The target is a bacterial GIY-YIG nuclease family protein: MRRHRYFVYILSNKYDTTLYIGFTNDLRRRLTEHREKLSEFSSKYRLTKLVYFEEHQYVLNARQRERTLKHWNREWKDKLVSDVNPDWRDLSDQIPLD

The starting binder is an antibody Fv: VH: QVQLVQSGAEVKKPGSSVKVSCKASGYIFITDHVSWVRQAPGQGLEWMGRIYLLYGTTNYAQKFQGRVTITADKSTSTAYMELSSLRSEDTAVYYCARASHDLGSFQTLQYWGQGTTVTVSS VL: QSVLTQPPSASGTPGQRVTISCSGSSSKVRGLSINWYQQLPGTAPKLLIYDNNLRPRGVPDRFSGSKSGTSASLAISGLQSEDEADYYCAARDLFDSVYVFGGGIKLTVL

Folding the sequences together gives this model.
């Protein structure tokens, strides 16, 4: 029997100048929500590129990780992303299938 | 439960290469990484490098840059570490270690293989 | 120069609380998360503490971690003879993308 899946993720805008750190139990649906609910006013600054994600088995660990990452300075977040995803490409096609 | 099983002990001549395998069983996340850590007799732990399974990107400790190559085959859940131009001081136990998805893949080595003894002697 | 420094040995008696230390050599250590590993004789290391003070499942709560500035500590309460082992602190250096172990500390239980 498979365990629950939780994701801590980072979105960037097109220019990688602004980051958003989030937590979800359904990464594909959450990305769809980010991409569909943004107003036209913010479209060129939309935080819709998935530049990083990590999977967790336990919700409390994922929540703690999210809080930790949110408190990191930008340089540390940049290095975390670059270590896994050196080209800062959109990782939406790498999200695990159920 | 994740288990890591490494290939058997090896005896090598100076100047040759060794390739150690590390096969994982159990649940595997593609955002995990696999590290290689060695321990010479009576010495401490020494991190050699890692591979991120998502992109196959690698990072190596400066000491081993140019001599170590870490690879993975996702279809067989097996990571490999190859160390070239062996010297007597490369005699050590070589461990693979894998991050846990529970703990975040970048700061922990939760699962360890049993170790592979590599002896380099003339 | 080593990024993380540990004394070579420590000792305690059964039932005591012992604290073993790990000192960072630069202000960079201030922002790093410290992990602790236990290595029993003849065995692979085992993760005891991650992110300074968190325990993975299965590690007894008599093991605790803390960090203050550039120094980290592992405390073992209710010391037992099977706690005799080598203990390593470790950290990921985010700027160089490398993982670093301290030199290890041999804990003897008298």
């Amino acid at each position: 029997m498979r365990r629950h899946r939780y994701f801590v993720y980072i979105l960037s805008n097109k220019y990688d100048t602004t980051l958003y750190i989030g937590f979800t139990n359904d990464l594909r649906r959450r990305l769809t929500e980010h991409r569909e609910k943004l107003s036209e006013f913010s479209s060129k600054y939309r935080l819709t590129k998935l530049v990083y994600f990590e999977e967790h088995q336990y919700v409390l660990n994922a929540r703690q990780r999210e809080r930790t990452l949110k408190h990191w300075n930008r340089e540390w977040k940049d290095k975390l992303v670059s270590d896994v995803n050196p080209d800062w490409r959109d990782l939406s096609d790498q999200i695990p299938l159920d | 439960q994740v288990q890591l099983v490494q290939s058997g002990a090896e005896v090598k001549k100076p100047g040759s290469s060794v390739k150690v395998s590390c096969k994982a069983s159990g649940y595997i996340f593609i955002t995990d990484h696999v590290s290689w850590v060695r321990q010479a007799p009576g010495q401490g732990l020494e991190w050699m490098g890692r591979i991120y399974l998502l992109y196959g990107t690698t990072n190596y400790a400066q000491k081993f840059q140019g001599r170590v190559t870490i690879t993975a085959d996702k279809s067989t859940s097996t990571a490999y570490m190859e160390l070239s131009s062996l010297r007597s001081e490369d005699t050590a136990v070589y461990y693979c270690a894998r991050a846990s998805h529970d703990l975040g893949s970048f700061q922990t080595l939760q699962y360890w293989g049993q170790g592979t003894t590599v002896t380099v002697s003339s | 120069q080593s990024v993380l420094t540990q004394p070579p040995s420590a000792s305690g008696t059964p039932g005591q609380r012992v604290t073993i230390s790990c000192s960072g050599s630069s202000s960079k250590v201030r922002g790093l998360s410290i992990n602790w590993y236990q290595q029993l004789p003849g065995t692979a290391p085992k993760l005891l503490i991650y992110d300074n003070n968190l325990r993975p499942r299965g590690v007894p709560d008599r093991f605790s971690g803390s960090k203050s500035g550039t120094s980290a500590s592992l405390a073992i309460s209710g010391l037992q003879s099977e706690d005799e082992a080598d203990y390593y602190c470790a950290a990921r250096d985010l700027f160089d993308s490398v993982y670093v172990f301290g030199g290890g500390i041999k804990l003897t239980v008298l």

The site spans a target strand carrying Phe53 to Glu55, the loop that follows, a helical stretch from Glu75 to Val84, and neighboring residues. Binder residues are marked HC (heavy chain) or LC (light chain) and numbered sequentially along each chain; unmarked residues belong to the target. All structures and binding effects here are computed rather than measured. Each mutant is built on and compared with the incumbent, the best design so far.

What happens when LC Leu94Ala shortens a side chain in CDR-L3? The mutant ranks about the same and is set aside. Leucine rests against Trp72 and Trp76, whereas alanine only grazes Lys79. A new contact between HC Ile30 and Phe53 may offset the loss.

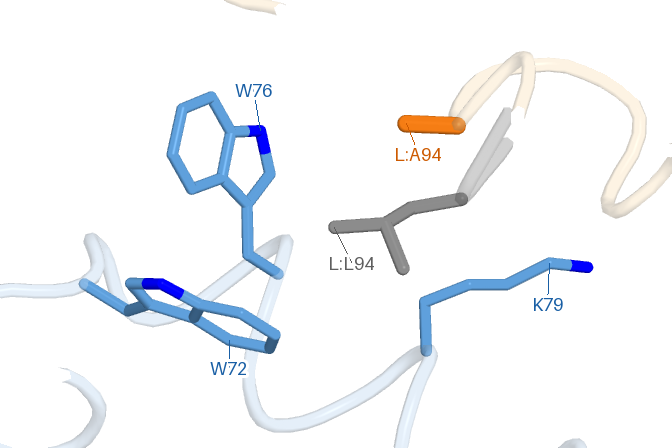
LC Leu94Ala is shown with the old side chain gray, the new one orange, and target Trp72, Trp76 and Lys79 blue. The close-ups each come from a single predicted structure, whose polar contacts are dashed; a bond that most other predictions lack is treated as absent in the text.

How do HC Gln107Lys and LC Ser97His fare together? Predicted binding is essentially unchanged, and neither is kept. HC position 107 has no lasting contact either way. The histidine retains serine's hydrogen bond to Asp83, loses the one to Lys79, and lies against Ser82 and Asp83. HC Arg50 and HC Tyr52 also gain polar contacts with Asp83, without net benefit.

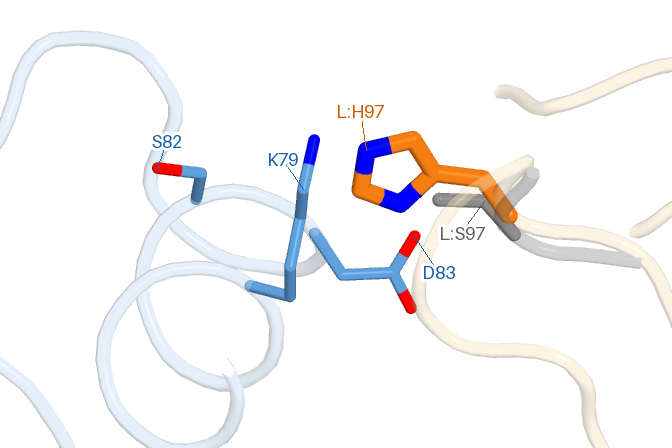
LC Ser97His is shown beside Lys79, Ser82 and Asp83.

What does a larger side chain do in CDR-H1, as in HC Thr31Phe? The predicted effect is neutral, so threonine stays. It contacts Phe53 and Glu54, while the ring reaches target Tyr52, Phe53, Val84 and Leu91. The light chain gains contacts with Gln64, but HC Phe29, HC Leu54 and HC Thr57 lose packing, suggesting an even trade.

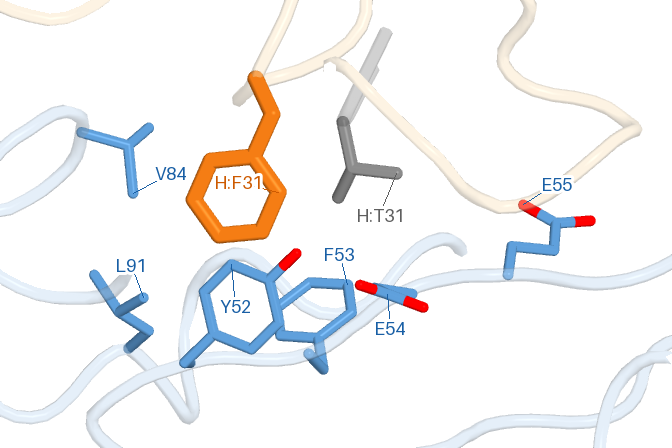
HC Thr31Phe is shown with target Tyr52 to Glu55, Val84 and Leu91.

How does LC Arg57Tyr, in CDR-L2, compare? It ranks level with the incumbent and is dropped. Arginine leans on Tyr58 and hydrogen-bonds to it, while tyrosine finds no stable partner. LC Leu54 meanwhile meets Gln64. The arginine's contact appears dispensable.

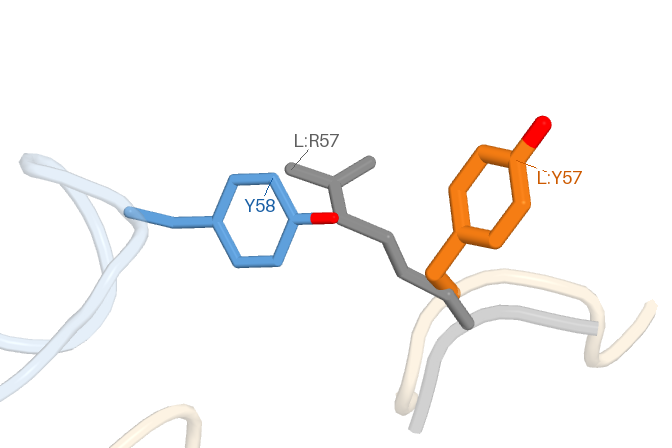
LC Arg57Tyr is shown near Tyr58.

What follows when HC Tyr55Leu replaces a ring in CDR-H2? The substitution is predicted to strengthen binding greatly, and this mutant becomes the incumbent. Tyrosine lies along Val84, Asn85, Pro86 and Arg89; leucine keeps Asn85 and turns to Leu91 and Gln94. Its compact, nonpolar side chain probably fits better beside Leu91. Elsewhere, HC Phe29 gains contact with Gln57 and HC His101 with His56.

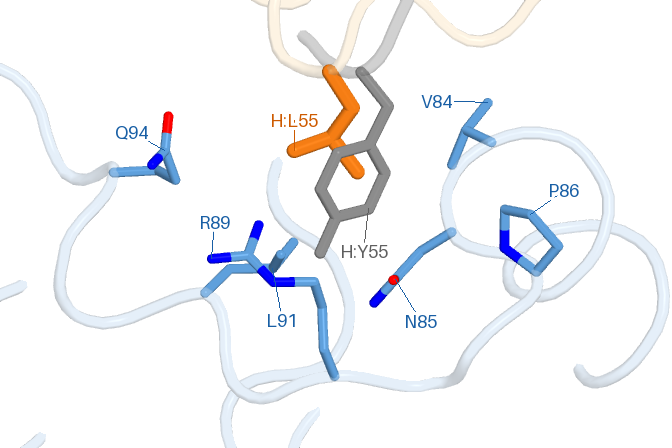
HC Tyr55Leu is shown among Val84, Asn85, Pro86, Arg89, Leu91 and Gln94.

What comes of removing a charge from CDR-L3 with LC Arg92Tyr? The mutant is a far better predicted binder and takes over as incumbent. Arginine's salt bridge to Asp83 gives way to a hydrogen bond and packing against the same residue. Tyrosine may satisfy the carboxylate while being less costly to withdraw from water. HC Arg50 also gains a hydrogen bond to the Asp83 backbone, and LC Leu94 settles against Leu80 and Asp83.

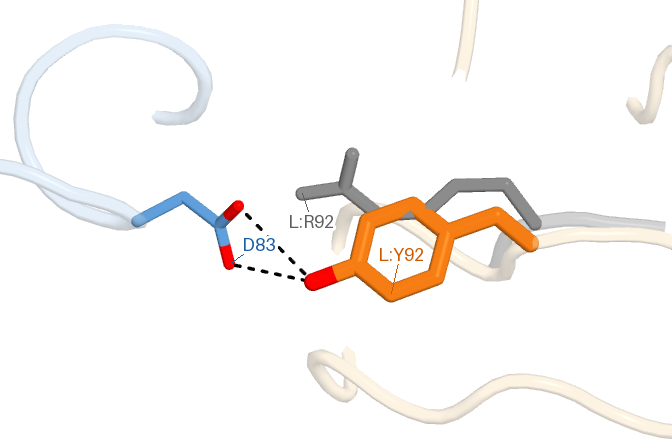
LC Arg92Tyr is shown with Asp83.

And reversing a charge in CDR-H3, with HC Asp102Lys? This is predicted to impair binding, so aspartate remains. Its backbone hydrogen-bonds to Asn61, whereas lysine loses that bond and only brushes Gln57, Tyr58 and Asn61. The long, positive side chain may unseat this part of the loop.

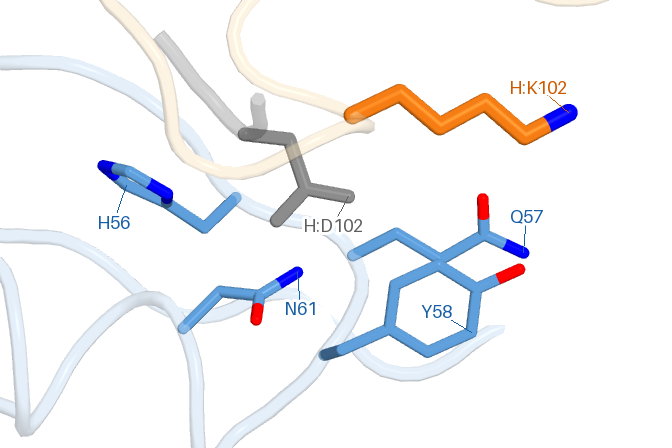
HC Asp102Lys is shown with His56, Gln57, Tyr58 and Asn61.

What is the joint effect of HC Phe29Ser and HC Phe106Tyr? The predicted effect is positive, and both enter the incumbent. At HC position 29, phenylalanine touches Arg3, Glu55 and Gln57; serine keeps only Glu55 but hydrogen-bonds to it. At HC position 106, phenylalanine has no persistent contact, while tyrosine sits against Leu80 and Asp83 and hydrogen-bonds to the latter. Each new hydroxyl plausibly suits its acidic neighbor, but neither substitution can be credited alone.

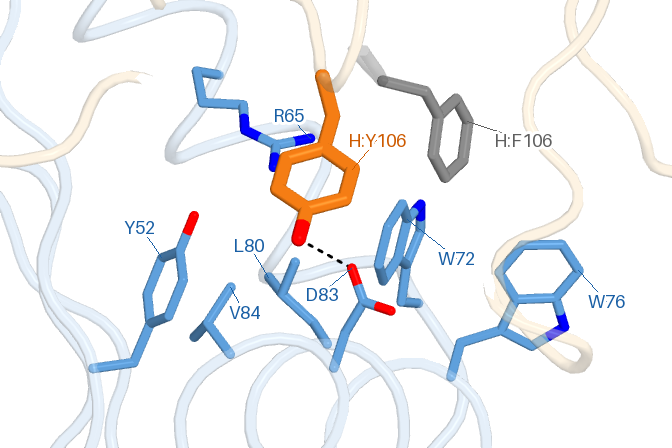
HC Phe106Tyr is shown with surrounding target residues, including Trp76, Leu80, Asp83 and Val84.

Where does pairing HC Tyr27Val with LC Gly31Leu lead? The ranking hardly moves, and the incumbent stands. Valine preserves tyrosine's packing with Arg3 and Gln57 but cannot supply its hydrogen bond to Glu55. Leucine rests on Trp76, which glycine scarcely reaches. The effects may cancel, or both may be small.

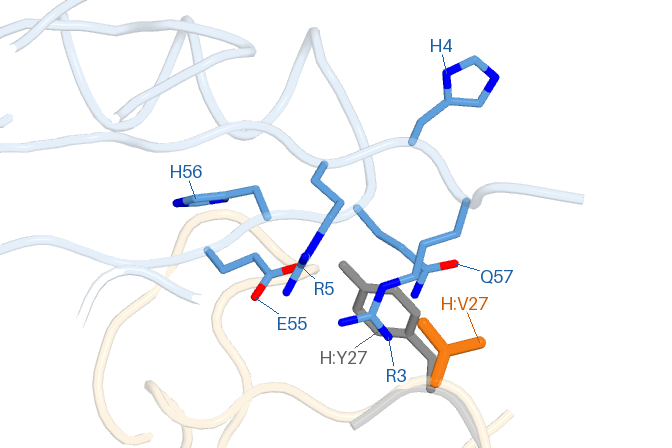
HC Tyr27Val is shown near Arg3, Glu55 and Gln57.

Does swapping polar for nonpolar with HC Thr57Ile matter? Predicted binding stays about level, and threonine is retained. Isoleucine keeps the contact with Pro86 but gives up packing against Val84 and a hydrogen bond to its backbone. The contacts do not explain why this costs so little.

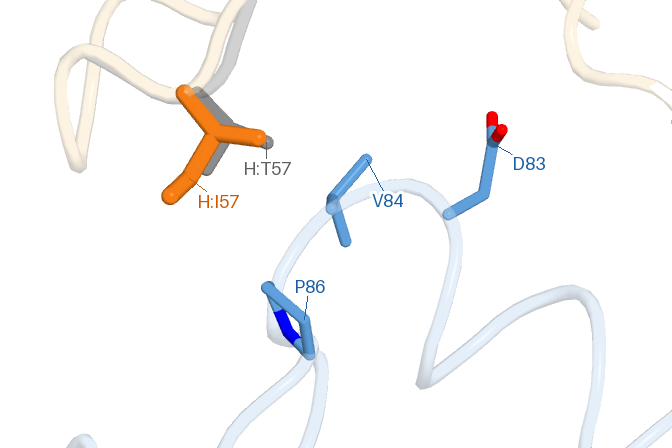
HC Thr57Ile is shown beside Asp83, Val84 and Pro86.

What if HC Leu54Thr and HC Leu55Val shorten two neighbors at once? The mutant ranks far worse and is discarded. HC Leu54 contacts Phe53 and Gln94, but threonine merely skims Gln94. HC Leu55 reaches Asn85 and Leu91, but valine meets only Val84. CDR-H1 contacts also rearrange, with HC Ser29 losing Glu55. The shorter, beta-branched residues probably cannot fill this largely nonpolar patch, though their separate shares are unknown.

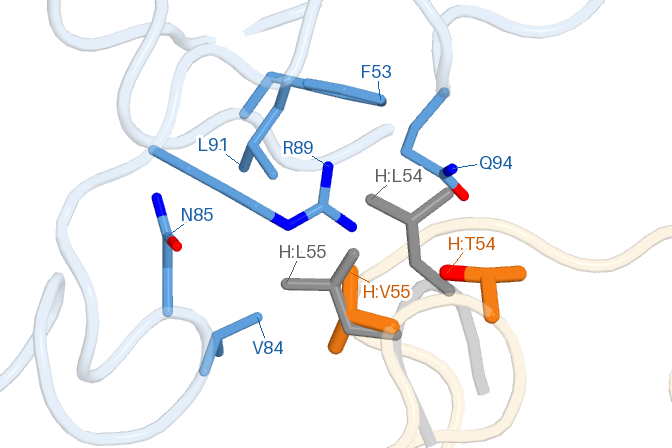
HC Leu54Thr and HC Leu55Val are shown with Phe53, Val84, Asn85, Arg89, Leu91 and Gln94.

How does an acid fare in CDR-H1, through HC Tyr27Glu? The mutant is a comparable predicted binder and is not adopted. Glutamate still touches Arg3 and now hydrogen-bonds to Gln57, while tyrosine's bond to Glu55 disappears. As the valine mutant also suggests, a ring seems optional here.

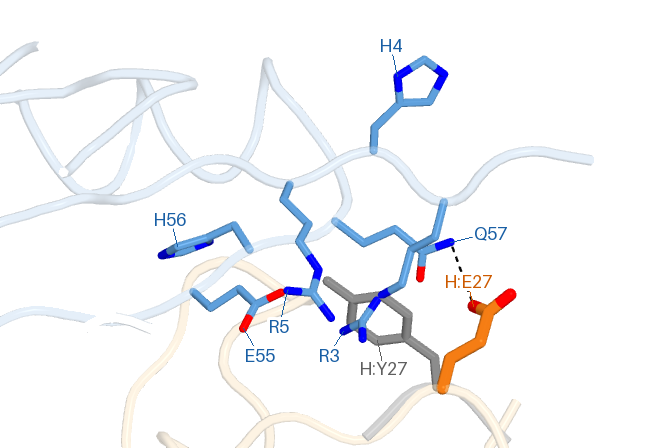
HC Tyr27Glu is shown near Arg3, Glu55 and Gln57.

What does adding a hydroxyl through LC Phe95Tyr do? It makes little predicted difference, so phenylalanine stays. Both rings lie against Glu75, Trp76 and Lys79, although the mutant lacks a backbone hydrogen bond to Lys79. The shared aromatic packing likely matters more than the hydroxyl.

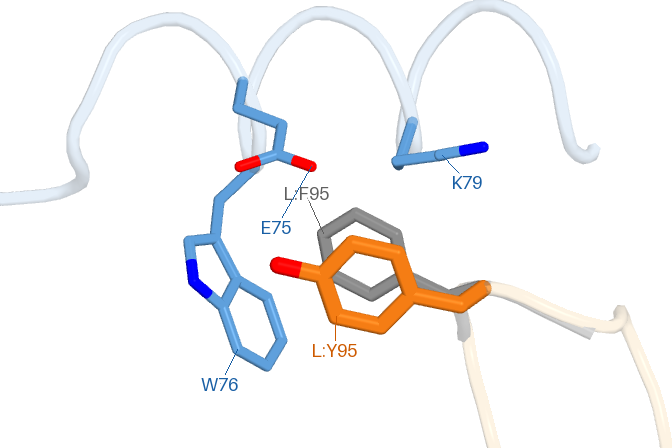
LC Phe95Tyr is shown with Glu75, Trp76 and Lys79.

What about HC Ile28Val combined with LC Ser97Phe? The pair ranks about even with the incumbent and is not carried forward. Isoleucine is only just in contact with Arg3, while valine hydrogen-bonds to it through the binder backbone. Phenylalanine exchanges serine's hydrogen bond to Asp83 for packing against Lys79, Ser82 and Asp83, which may compensate.

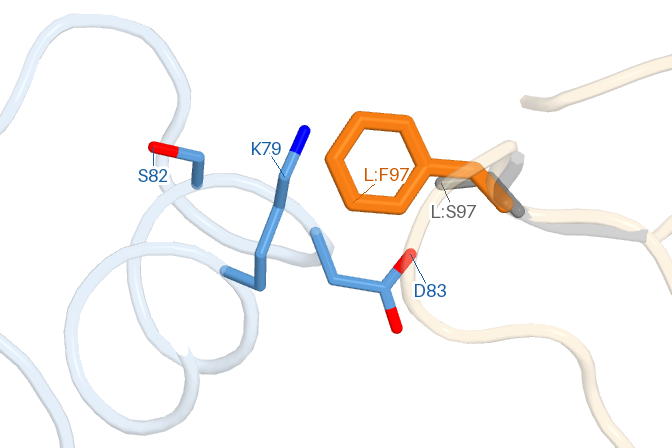
LC Ser97Phe is shown beside Lys79, Ser82 and Asp83.

How does CDR-H3 take a ring, with HC Asp102Phe? The predicted effect is neutral, and aspartate stays. In this incumbent, aspartate hydrogen-bonds to Gln57 and touches Tyr58. Phenylalanine loses the Gln57 bonds but spreads along Glu55 to Tyr58. Both keep the backbone hydrogen bond to Asn61 that lysine loses, so the seating of the loop may count for more than a negative charge.

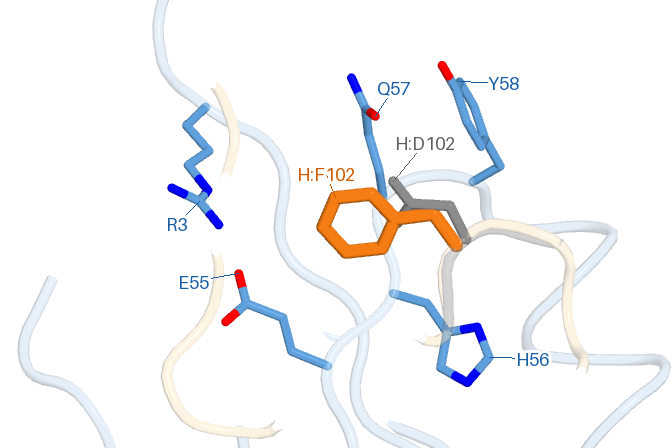
HC Asp102Phe is shown with Arg3 and Glu55 to Tyr58.

What results from the polar substitution HC Ile28Thr? The mutant ranks much the same, leaving the incumbent in place. As with valine, a glancing contact with Arg3 becomes a backbone hydrogen bond, which suggests that the side chain has little role.

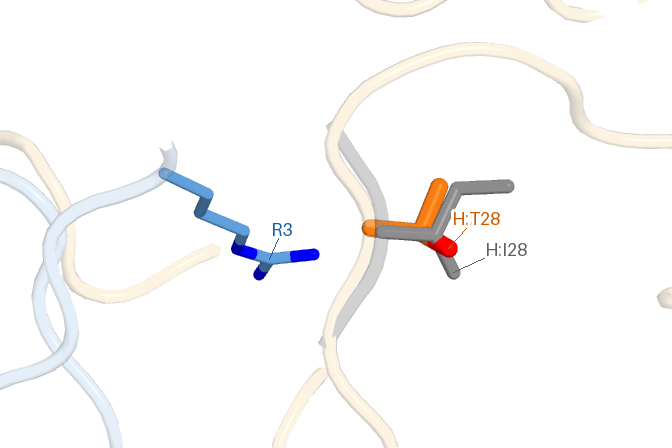
HC Ile28Thr is shown next to Arg3.

The best design overall carries HC Phe29Ser, HC Tyr55Leu, HC Phe106Tyr and LC Arg92Tyr. It is a far better predicted binder than the start, and its interface is modelled with confidence.

Its sequence is: VH: QVQLVQSGAEVKKPGSSVKVSCKASGYISITDHVSWVRQAPGQGLEWMGRIYLLLGTTNYAQKFQGRVTITADKSTSTAYMELSSLRSEDTAVYYCARASHDLGSYQTLQYWGQGTTVTVSS VL: QSVLTQPPSASGTPGQRVTISCSGSSSKVRGLSINWYQQLPGTAPKLLIYDNNLRPRGVPDRFSGSKSGTSASLAISGLQSEDEADYYCAAYDLFDSVYVFGGGIKLTVL

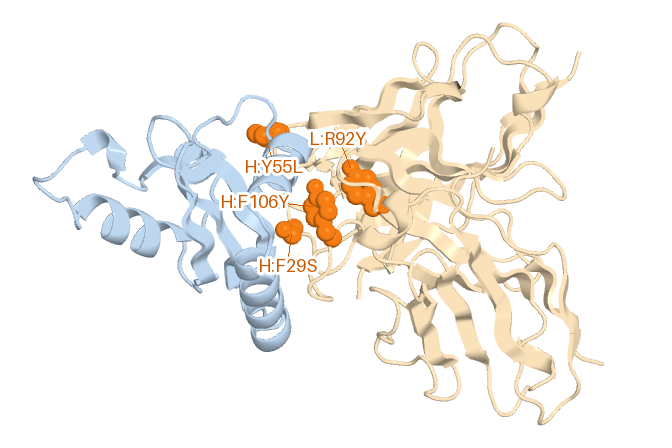
The final complex is shown with the target pale blue, the binder pale orange, and side chains that differ from the start as orange spheres.

Against this target, the predictions favor leucines at HC positions 54 and 55, covering Phe53, Asn85, Leu91 and Gln94. At Asp83, they favor a tyrosine at LC position 92 that both packs and hydrogen-bonds. They also favor HC Tyr106 and HC Ser29, tested only as a pair, which offer hydroxyls to Asp83 and Glu55. HC position 102 can be aspartate or phenylalanine, both of which keep the backbone bonded to Asn61, and either ring tried at LC position 95 suits the surface around Trp76.

HC positions 27, 28, 31 and 57 and LC positions 57, 94 and 97 tolerate the alternatives tried, and extra contacts alone bring no assured gain. The choices to avoid, by these predictions, are tyrosine at HC position 55, arginine at LC position 92, lysine at HC position 102, and shortening both CDR-H2 leucines together.